The target is a SpoVG family protein from an unclassified member of Candidatus Peregrinibacteria, and the chain shown may be only one domain of it. The binder is a nanobody, numbered sequentially along the chain shown, not by an antibody scheme.

Target: MTDFQISDVRIIPVHPNGGLVAFASCIINRKLYLSSIAIHKKLDGSGLRLTYPTKKGSGKDFTIFHPLEPSLSKTMEEAVFAEYQRLYD
Starting binder: QVQLQESGGGLVQAGGSLRVSCAASGRTLSDYNVAWFRQAPGKEREFLAAMLASNTELYGDSVRGRFTISRDYAKNSVDLQLDGLRPEDTAVYYCAATDSRNYNLREEFFDYWGQGTQVTVSS

Predicted structure:
Amino acid sequence: MTDFQISDVRIIPVHPNGGLVAFASCIINRKLYLSSIAIHKKLDGSGLRLTYPTKKGSGKDFTIFHPLEPSLSKTMEEAVFAEYQRLYD
Amino acid sequence: QVQLQESGGGLVQAGGSLRVSCAASGRTLSDYNVAWFRQAPGKEREFLAAMLASNTELYGDSVRGRFTISRDYAKNSVDLQLDGLRPEDTAVYYCAATDSRNYNLREEFFDYWGQGTQVTVSS
């Protein structure tokens, strides 16, 4: 069974705007660099969420990348939120 | 309950390397979020690196690129390889662990601590 490893998490804070508080980057399995992952504070104060970068196409937005497996999505969230909270909580 | 014991500290010349190890008894350490901190005299405890139960690796900016965290399943340990050591790395190095569901990695949120191992770097 192949698990995902997240490393080299970096956080770039921004002036809050509509819940957006920072962007993140990380490396998956020491081989794939991902960046421009947006970190949002939920307006109800219940926590953080991630959104993945998008590009406009004809008539709609589509992601440039996003995790396909729930387990990867959860692992990325845990890694990014742990680093964000350590630095800026 | 988990009990943590650091080892591998000592005296080393500037530019040298050491490997510090955090071994656990009582519980399997890979089920915890584990971090290394250090504290120099007169300074606050500083976050160095973490190994989450998910195998996520996090590093403090002051040590990024020089220190490497890793897991040794056979020894039930989380190790920190200290390379490119400088006199300002002189400190007591502490291992800490908390529940895998706790993602707040500030020192006050860690439940279990080792006693520390001294690392001294001479010029």

The site combines two surfaces of the target. One is a helical stretch from T75 to Y88, where A79, F81 and A82 offer nonpolar patches among charged and polar neighbors such as E78, E83, Q85 and R86. The other is the segment near the start of the chain, including Q5, I6, D8, V9 and R10, with R30 close by. Structures and rankings alike are computed, and no experiment stands behind them.

In the starting model, the binder's CDR2 loop meets the early segment: T56 lies against I6 and A79, E57 forms a salt bridge with R30 and hydrogen bonds with Q5 and I6, and L58 rests on V9. The CDR3 loop meets the helix, with Y103 on E78 and L105 on A82. From the framework, F47 packs against R86, while R64 pairs with D8 despite the like charge of nearby R10. This design is the first incumbent.

What does the mutation T to A at position 28 do? The mutant scores level with the incumbent, which stays. Position 28 is in CDR1, and neither T nor A has a steady contact with the target. Binder R106 gains a hydrogen bond to the backbone of D89, but the ranking does not move. With no contact at stake at position 28, a neutral result is probably to be expected.

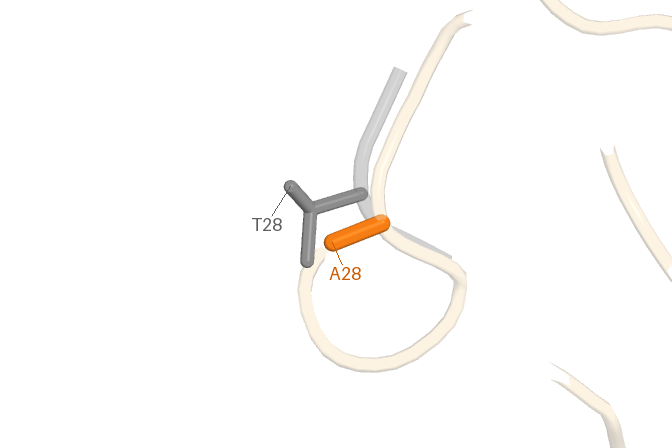
T to A at position 28, with no target residue close enough to be drawn; here and in later close-ups the old side chain is gray, the new one orange and the target's residues blue. Each close-up shows one of several predicted models, with close polar atoms joined by dashes; the description keeps to bonds found in a majority of the models.

Next, combine N to T at position 55 with N to D at position 104. How does the mutant compare? It ranks far worse, and the incumbent stays. N55, in CDR2, lies loosely near the target's Q5 and I6; N104, in CDR3, is similarly loose beside Q85 and D89. The model finds no dependable placement for the mutant, so its new contacts cannot be read. One possible factor is that D104 brings negative charge near D89, though the pair of mutations is not separated.

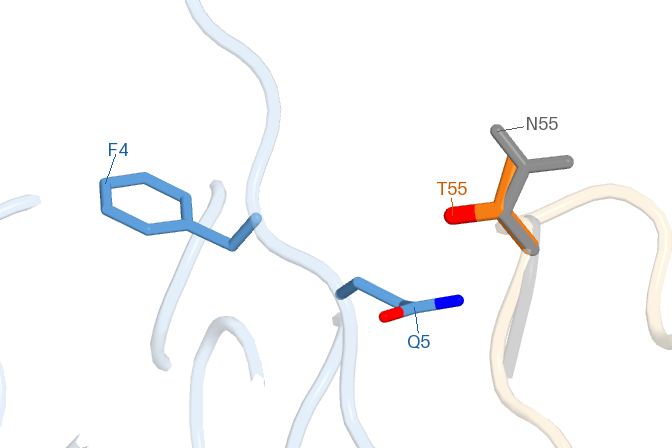
N to T at position 55, laid onto the earlier design's pose, with target residues F4 and Q5.

Now take T to A at position 28 together with F to L at position 110. Where does this mutant land? It scores above the incumbent and replaces it, so A28 and L110 are carried forward. Neither position touches the target steadily, before or after, and L105 even loses its packing on A82. Since A28 was neutral by itself, the gain appears to depend on L110, but the contacts do not show how.

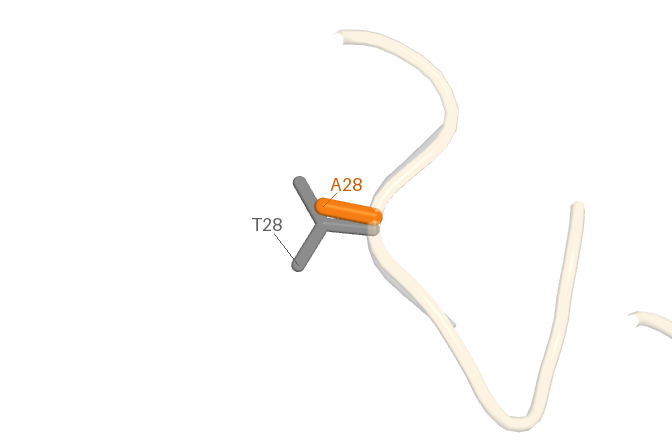
T to A at position 28 in the mutant that also carries L110, with no target residue close enough to be drawn.

What follows from E to L at position 57, Y to W at 59, Y to R at 103 and R to G at 106, made together? The mutant is computed to be far more unfavorable than the incumbent, which stays. E57 held the salt bridge with R30 and hydrogen bonds with Q5 and I6; Y59 sat loosely by E83 and R86; Y103 bonded to E78 and packed there and on A82; R106 lay against D89. No reliable pose replaces these. Uncharged L57 cannot keep the salt bridge, which may contribute, but no single mutation can be blamed.

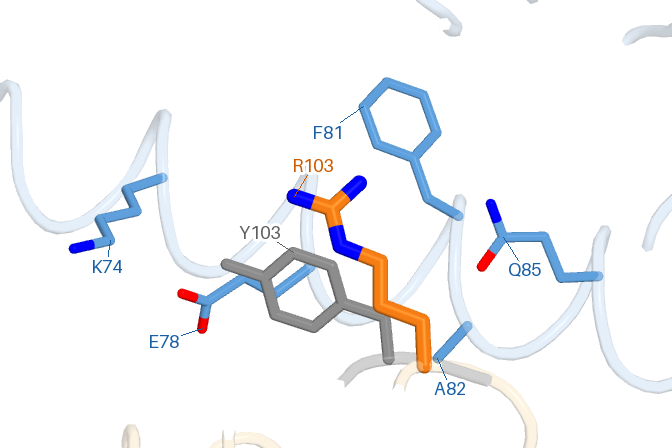
Y to R at position 103, with target residues K74, E78, F81, A82 and Q85.

Suppose only position 103 changes, from Y to H. Does the ranking move? Hardly: the mutant is about equal by the score, and the incumbent stays. This CDR3 side chain still packs on the target's E78 and A82, but its hydrogen bond to E78 is gone, as is R106's packing on D89. The hydrogen bond may therefore matter less to the prediction than the packing that H103 preserves.

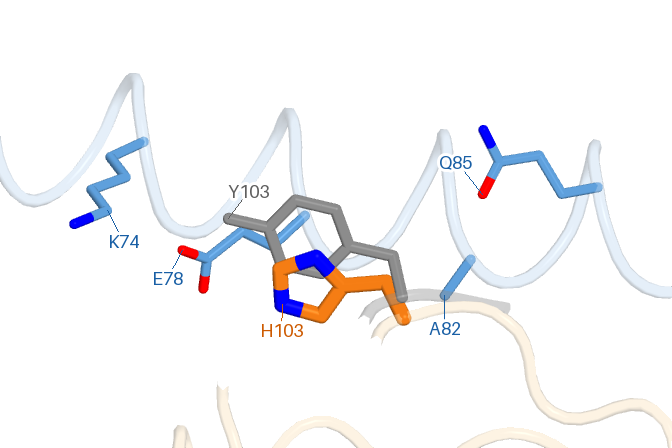
Y to H at position 103, with target residues K74, E78, A82 and Q85.

How does the design respond to E to W at position 57 with N to Q at position 104? It falls far below the incumbent, which is kept. In CDR2, E57 links to R30 by charge and to Q5 and I6 by hydrogen bonds, while N104 only grazes Q85. The mutant has no trustworthy pose. W is large and uncharged, so losing the attraction to R30 is a plausible cost, although Q104 changes at the same time.

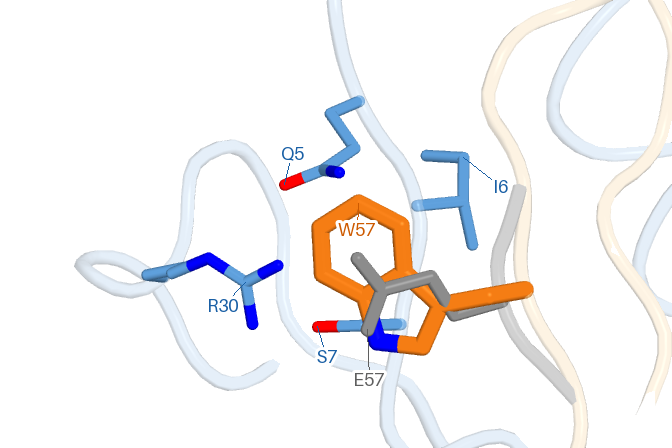
E to W at position 57, laid onto the earlier design's pose, with target residues Q5, I6, S7 and R30.

Consider two CDR2 mutations at once, T to V at position 56 and L to Q at position 58. What is the result? The mutant is far inferior by the score, leaving the incumbent in place. T56 had packed on I6 and A79, and L58 on V9, but the new side chains cannot be placed with confidence. Polar Q58 may suit V9 less well than nonpolar L58 does; the test does not separate it from V56.

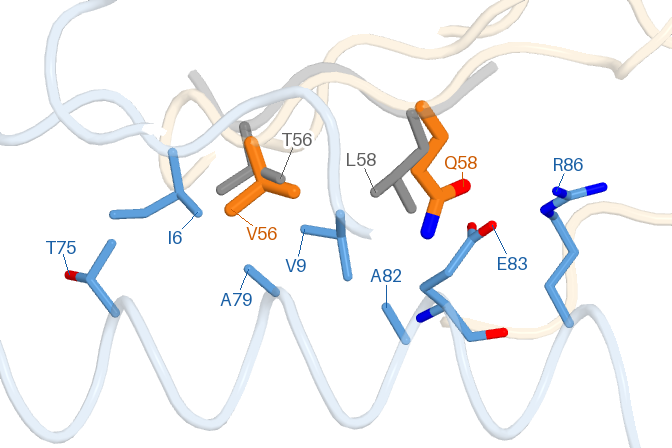
T to V at position 56 and L to Q at position 58, with target residues I6, V9, T75, A79, A82, E83 and R86.

What if T becomes R at position 56, Y becomes T at 59, Y becomes R at 103 and L becomes I at 105? This mutant ranks far worse, and nothing is carried forward. The old T56 packed on I6 and A79, Y103 bonded to and packed on E78 and also met A82, and Y59 and L105 made only light contact. The model offers no firm replacement interface. Placing a large, charged R56 by nonpolar I6 and A79 could be one difficulty, but four changes are entangled here.

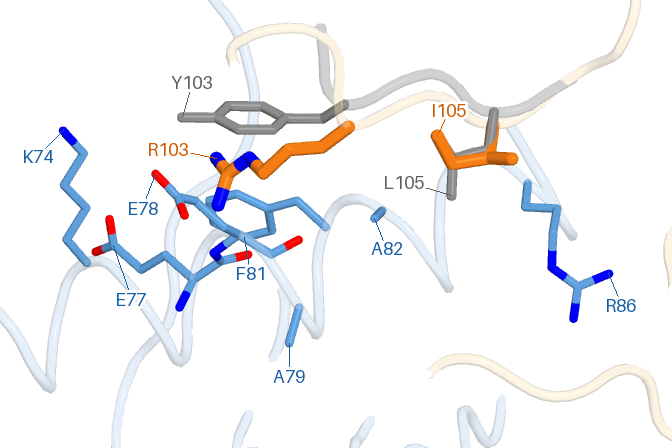
Y to R at position 103 and L to I at position 105, laid onto the earlier design's pose, with target residues including E78, F81, A82 and R86.

Return to position 103 and change Y to I. How does the incumbent fare against it? It is overtaken: the mutant is computed to be more favorable, and I103 is carried forward. The hydrogen bond to E78 disappears and R106 no longer packs on D89, yet I103 packs on F81 as well as E78 and A82. A nonpolar side chain probably suits F81 and A82 well enough to offset the lost polar contact.

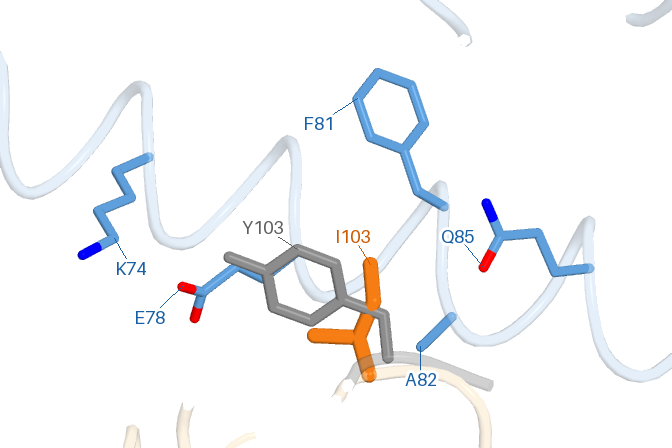
Y to I at position 103, with target residues K74, E78, F81, A82 and Q85.

Now make T to A at position 56, N to M at 104, E to P at 107 and E to R at 108. What does the combination do? It ranks better and becomes the incumbent, carrying all four mutations forward. A56 touches Q5, I6 and A79 only lightly, whereas M104 packs on Q85 where N104 merely brushed it. R106 gains a hydrogen bond to the backbone of R86, while I103 keeps F81 and A82 but leaves E78. Positions 107 and 108 have no steady target contact. M104's larger nonpolar surface may help, but the gain belongs to the set.

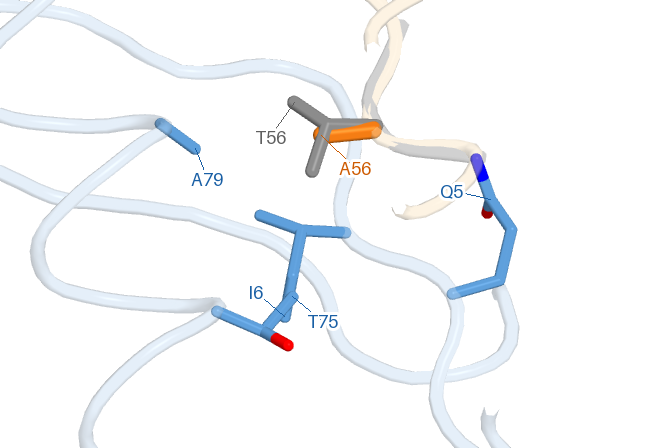
T to A at position 56, with target residues Q5, I6, T75 and A79.

What happens with L to Q at position 58, N to R at 102, I to Y at 103 and M to N at 104? The score drops far below the incumbent's, so the incumbent remains. Yet the contacts look plentiful: Q58 bonds to E83 and the backbone of V9 and packs on both residues, Y103 bonds to E78 and packs there and on A82, and N104 bonds to D89. A56 also packs on I6, while R102 reaches nothing steadily. What disappears is I103's packing on F81 and M104's on Q85. Added polar contacts perhaps do not repay that loss, but the mutations are not separated.

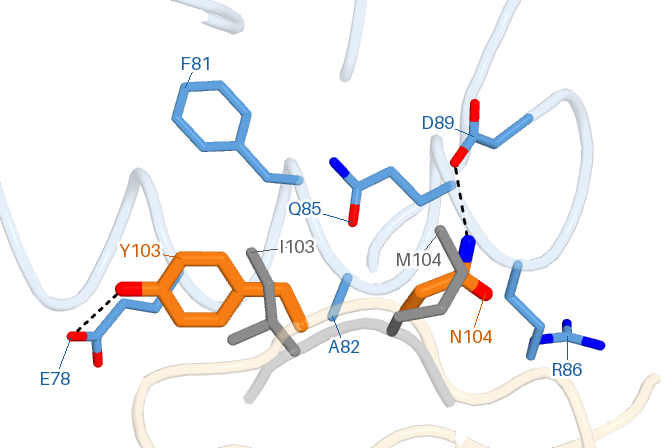
I to Y at position 103 and M to N at position 104, with target residues E78, F81, A82, Q85, R86 and D89.

Try S to N at position 54, N to Q at 102, I to L at 103 and M to N at 104. Is this set any different? It too is far inferior by the score, and the incumbent stays. N54 packs on T75 and bonds to E78, where S54 was only near F4 and T75. L103 packs on E78 and A82 but not F81, N104 touches Q85 only lightly, and Q102 has no steady contact. Elsewhere A56 meets A79, and L58 adds A82 and E83. These contacts do not explain so large a fall.

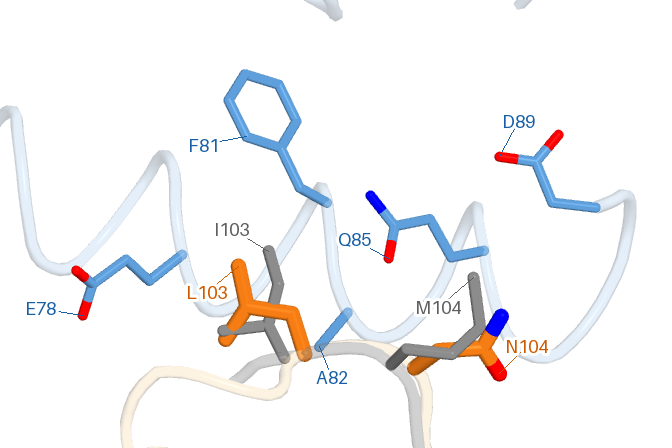
I to L at position 103 and M to N at position 104, with target residues E78, F81, A82, Q85 and D89.

What does L to N at position 58 do as the only mutation? The mutant ranks worse, though not drastically so, and the incumbent is retained. N58 still packs on V9 and adds a hydrogen bond to the backbone of A79. A56 gains packing on I6, E57 a backbone link with D8, and R106 packing on R86. Despite these additions, polar N58 is probably a poorer partner for V9 than nonpolar L58.

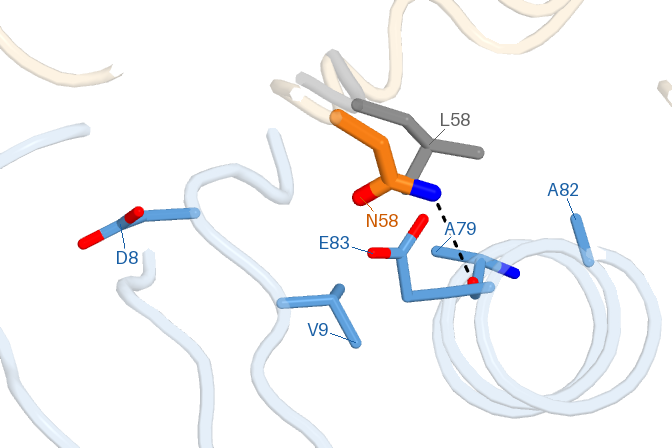
L to N at position 58, with target residues D8, V9, A79, A82 and E83.

And N to R at position 55? The score is essentially unchanged, so the incumbent stays. The residue's backbone keeps its hydrogen bond to Q5, and the new side chain forms a salt bridge with D3 and packs on Q5. The opposite charges match, but that pairing appears to add little to the prediction.

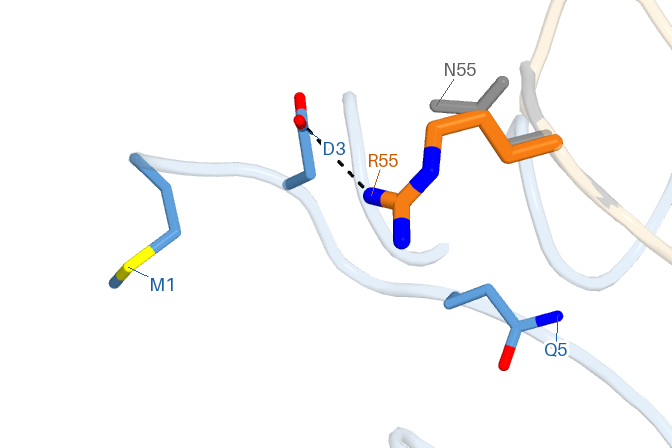
N to R at position 55, with target residues M1, D3 and Q5.

Test S to N at position 54 without companions. What does the model say? It places the mutant far below the incumbent, which is unchanged. N54 again packs on T75 and bonds to E78, in place of S54's faint contact with F4 and T75. The listed contacts improve while the ranking collapses, so they do not explain the result; the larger side chain may simply fit less well.

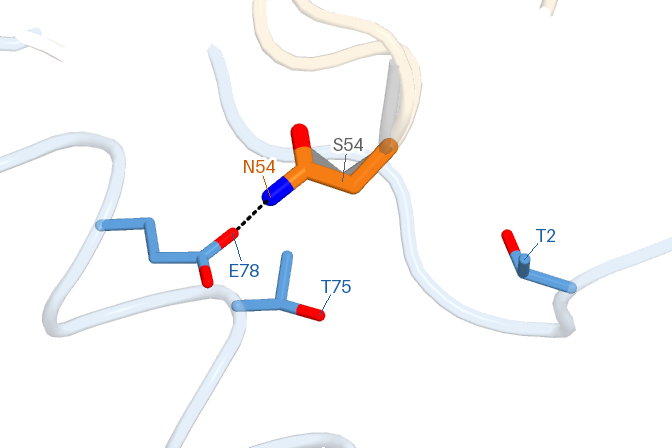
S to N at position 54, with target residues T2, T75 and E78.

What about L to W at position 52? The mutant is computed to be far more unfavorable, and the incumbent stays. L52, in CDR2, lies lightly beside E78 and A79, and no dependable pose emerges with W52. The much larger aromatic side chain may be too bulky for this place.

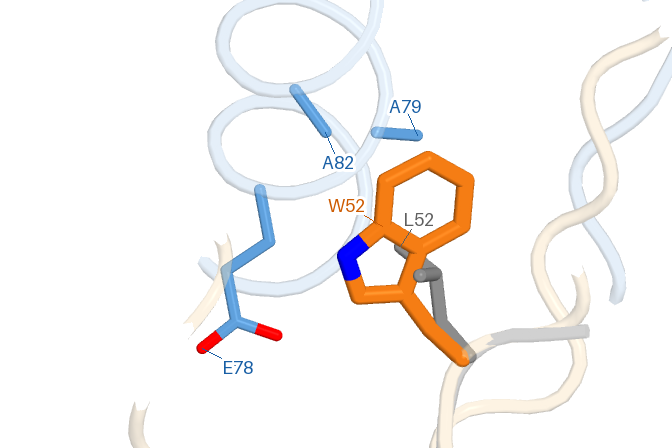
L to W at position 52, laid onto the earlier design's pose, with target residues E78, A79 and A82.

Finally, how does S to L at position 54 compare? It ranks worse, by a plain rather than a large margin, and is not carried forward. L54 packs on K74, T75 and E78, and its backbone bonds to T2. N55 trades its backbone hydrogen bond to Q5 for packing there and a backbone link with I6, while A56 packs on A79. More contact again fails to help, consistent with a preference for a small residue at 54.

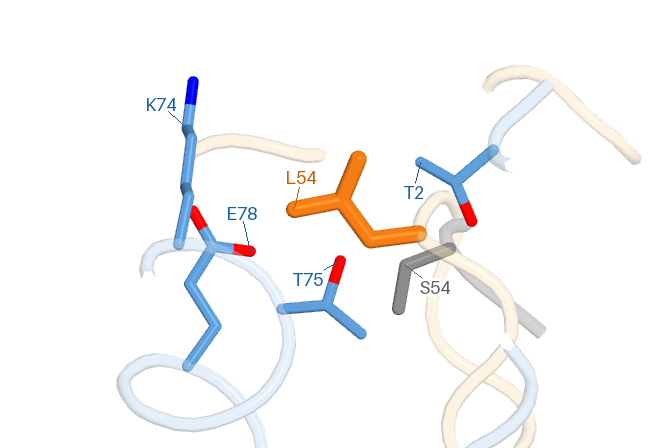
S to L at position 54, with target residues T2, K74, T75 and E78.

The overall best is therefore the incumbent carrying A28, A56, I103, M104, P107, R108 and L110, which ranks far better than the starting design.

Final binder: QVQLQESGGGLVQAGGSLRVSCAASGRALSDYNVAWFRQAPGKEREFLAAMLASNAELYGDSVRGRFTISRDYAKNSVDLQLDGLRPEDTAVYYCAATDSRNIMLRPRFLDYWGQGTQVTVSS

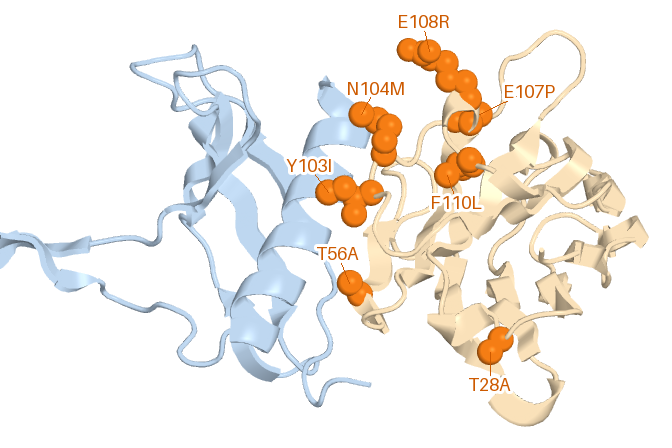
The whole final complex, with the target pale blue, the binder pale orange, and the side chains that differ from the start shown as orange spheres.

What does this target want from a binder? Against the helix, the predictions favor a nonpolar side chain at 103: I103 does better than Y103 and meets F81 and A82, while H103 only matches Y103. M104 packs on Q85 in the best design, but it arrived with other mutations, so its own share is unknown. The same caution applies to small A56 beside I6 and A79.

Against the early segment, the predictions favor nonpolar L58 on V9. N58 ranks worse by itself, and Q58 appears only in combinations that fail. Acidic E57 is worth keeping for its salt bridge with R30, though its replacements were never tested singly. F47 on R86 and R64 with D8 complete the modelled interface, both untested by mutation. Position 55 tolerates R without gaining from it, and L110 seems to help without touching the target.

The clearest cautions concern size and polarity. Keep S at 54, since both N and L rank worse there, and avoid W at 52. Above all, do not judge a mutation by its added contacts: N54, L54 and N58 all gain some, yet each is predicted to be inferior.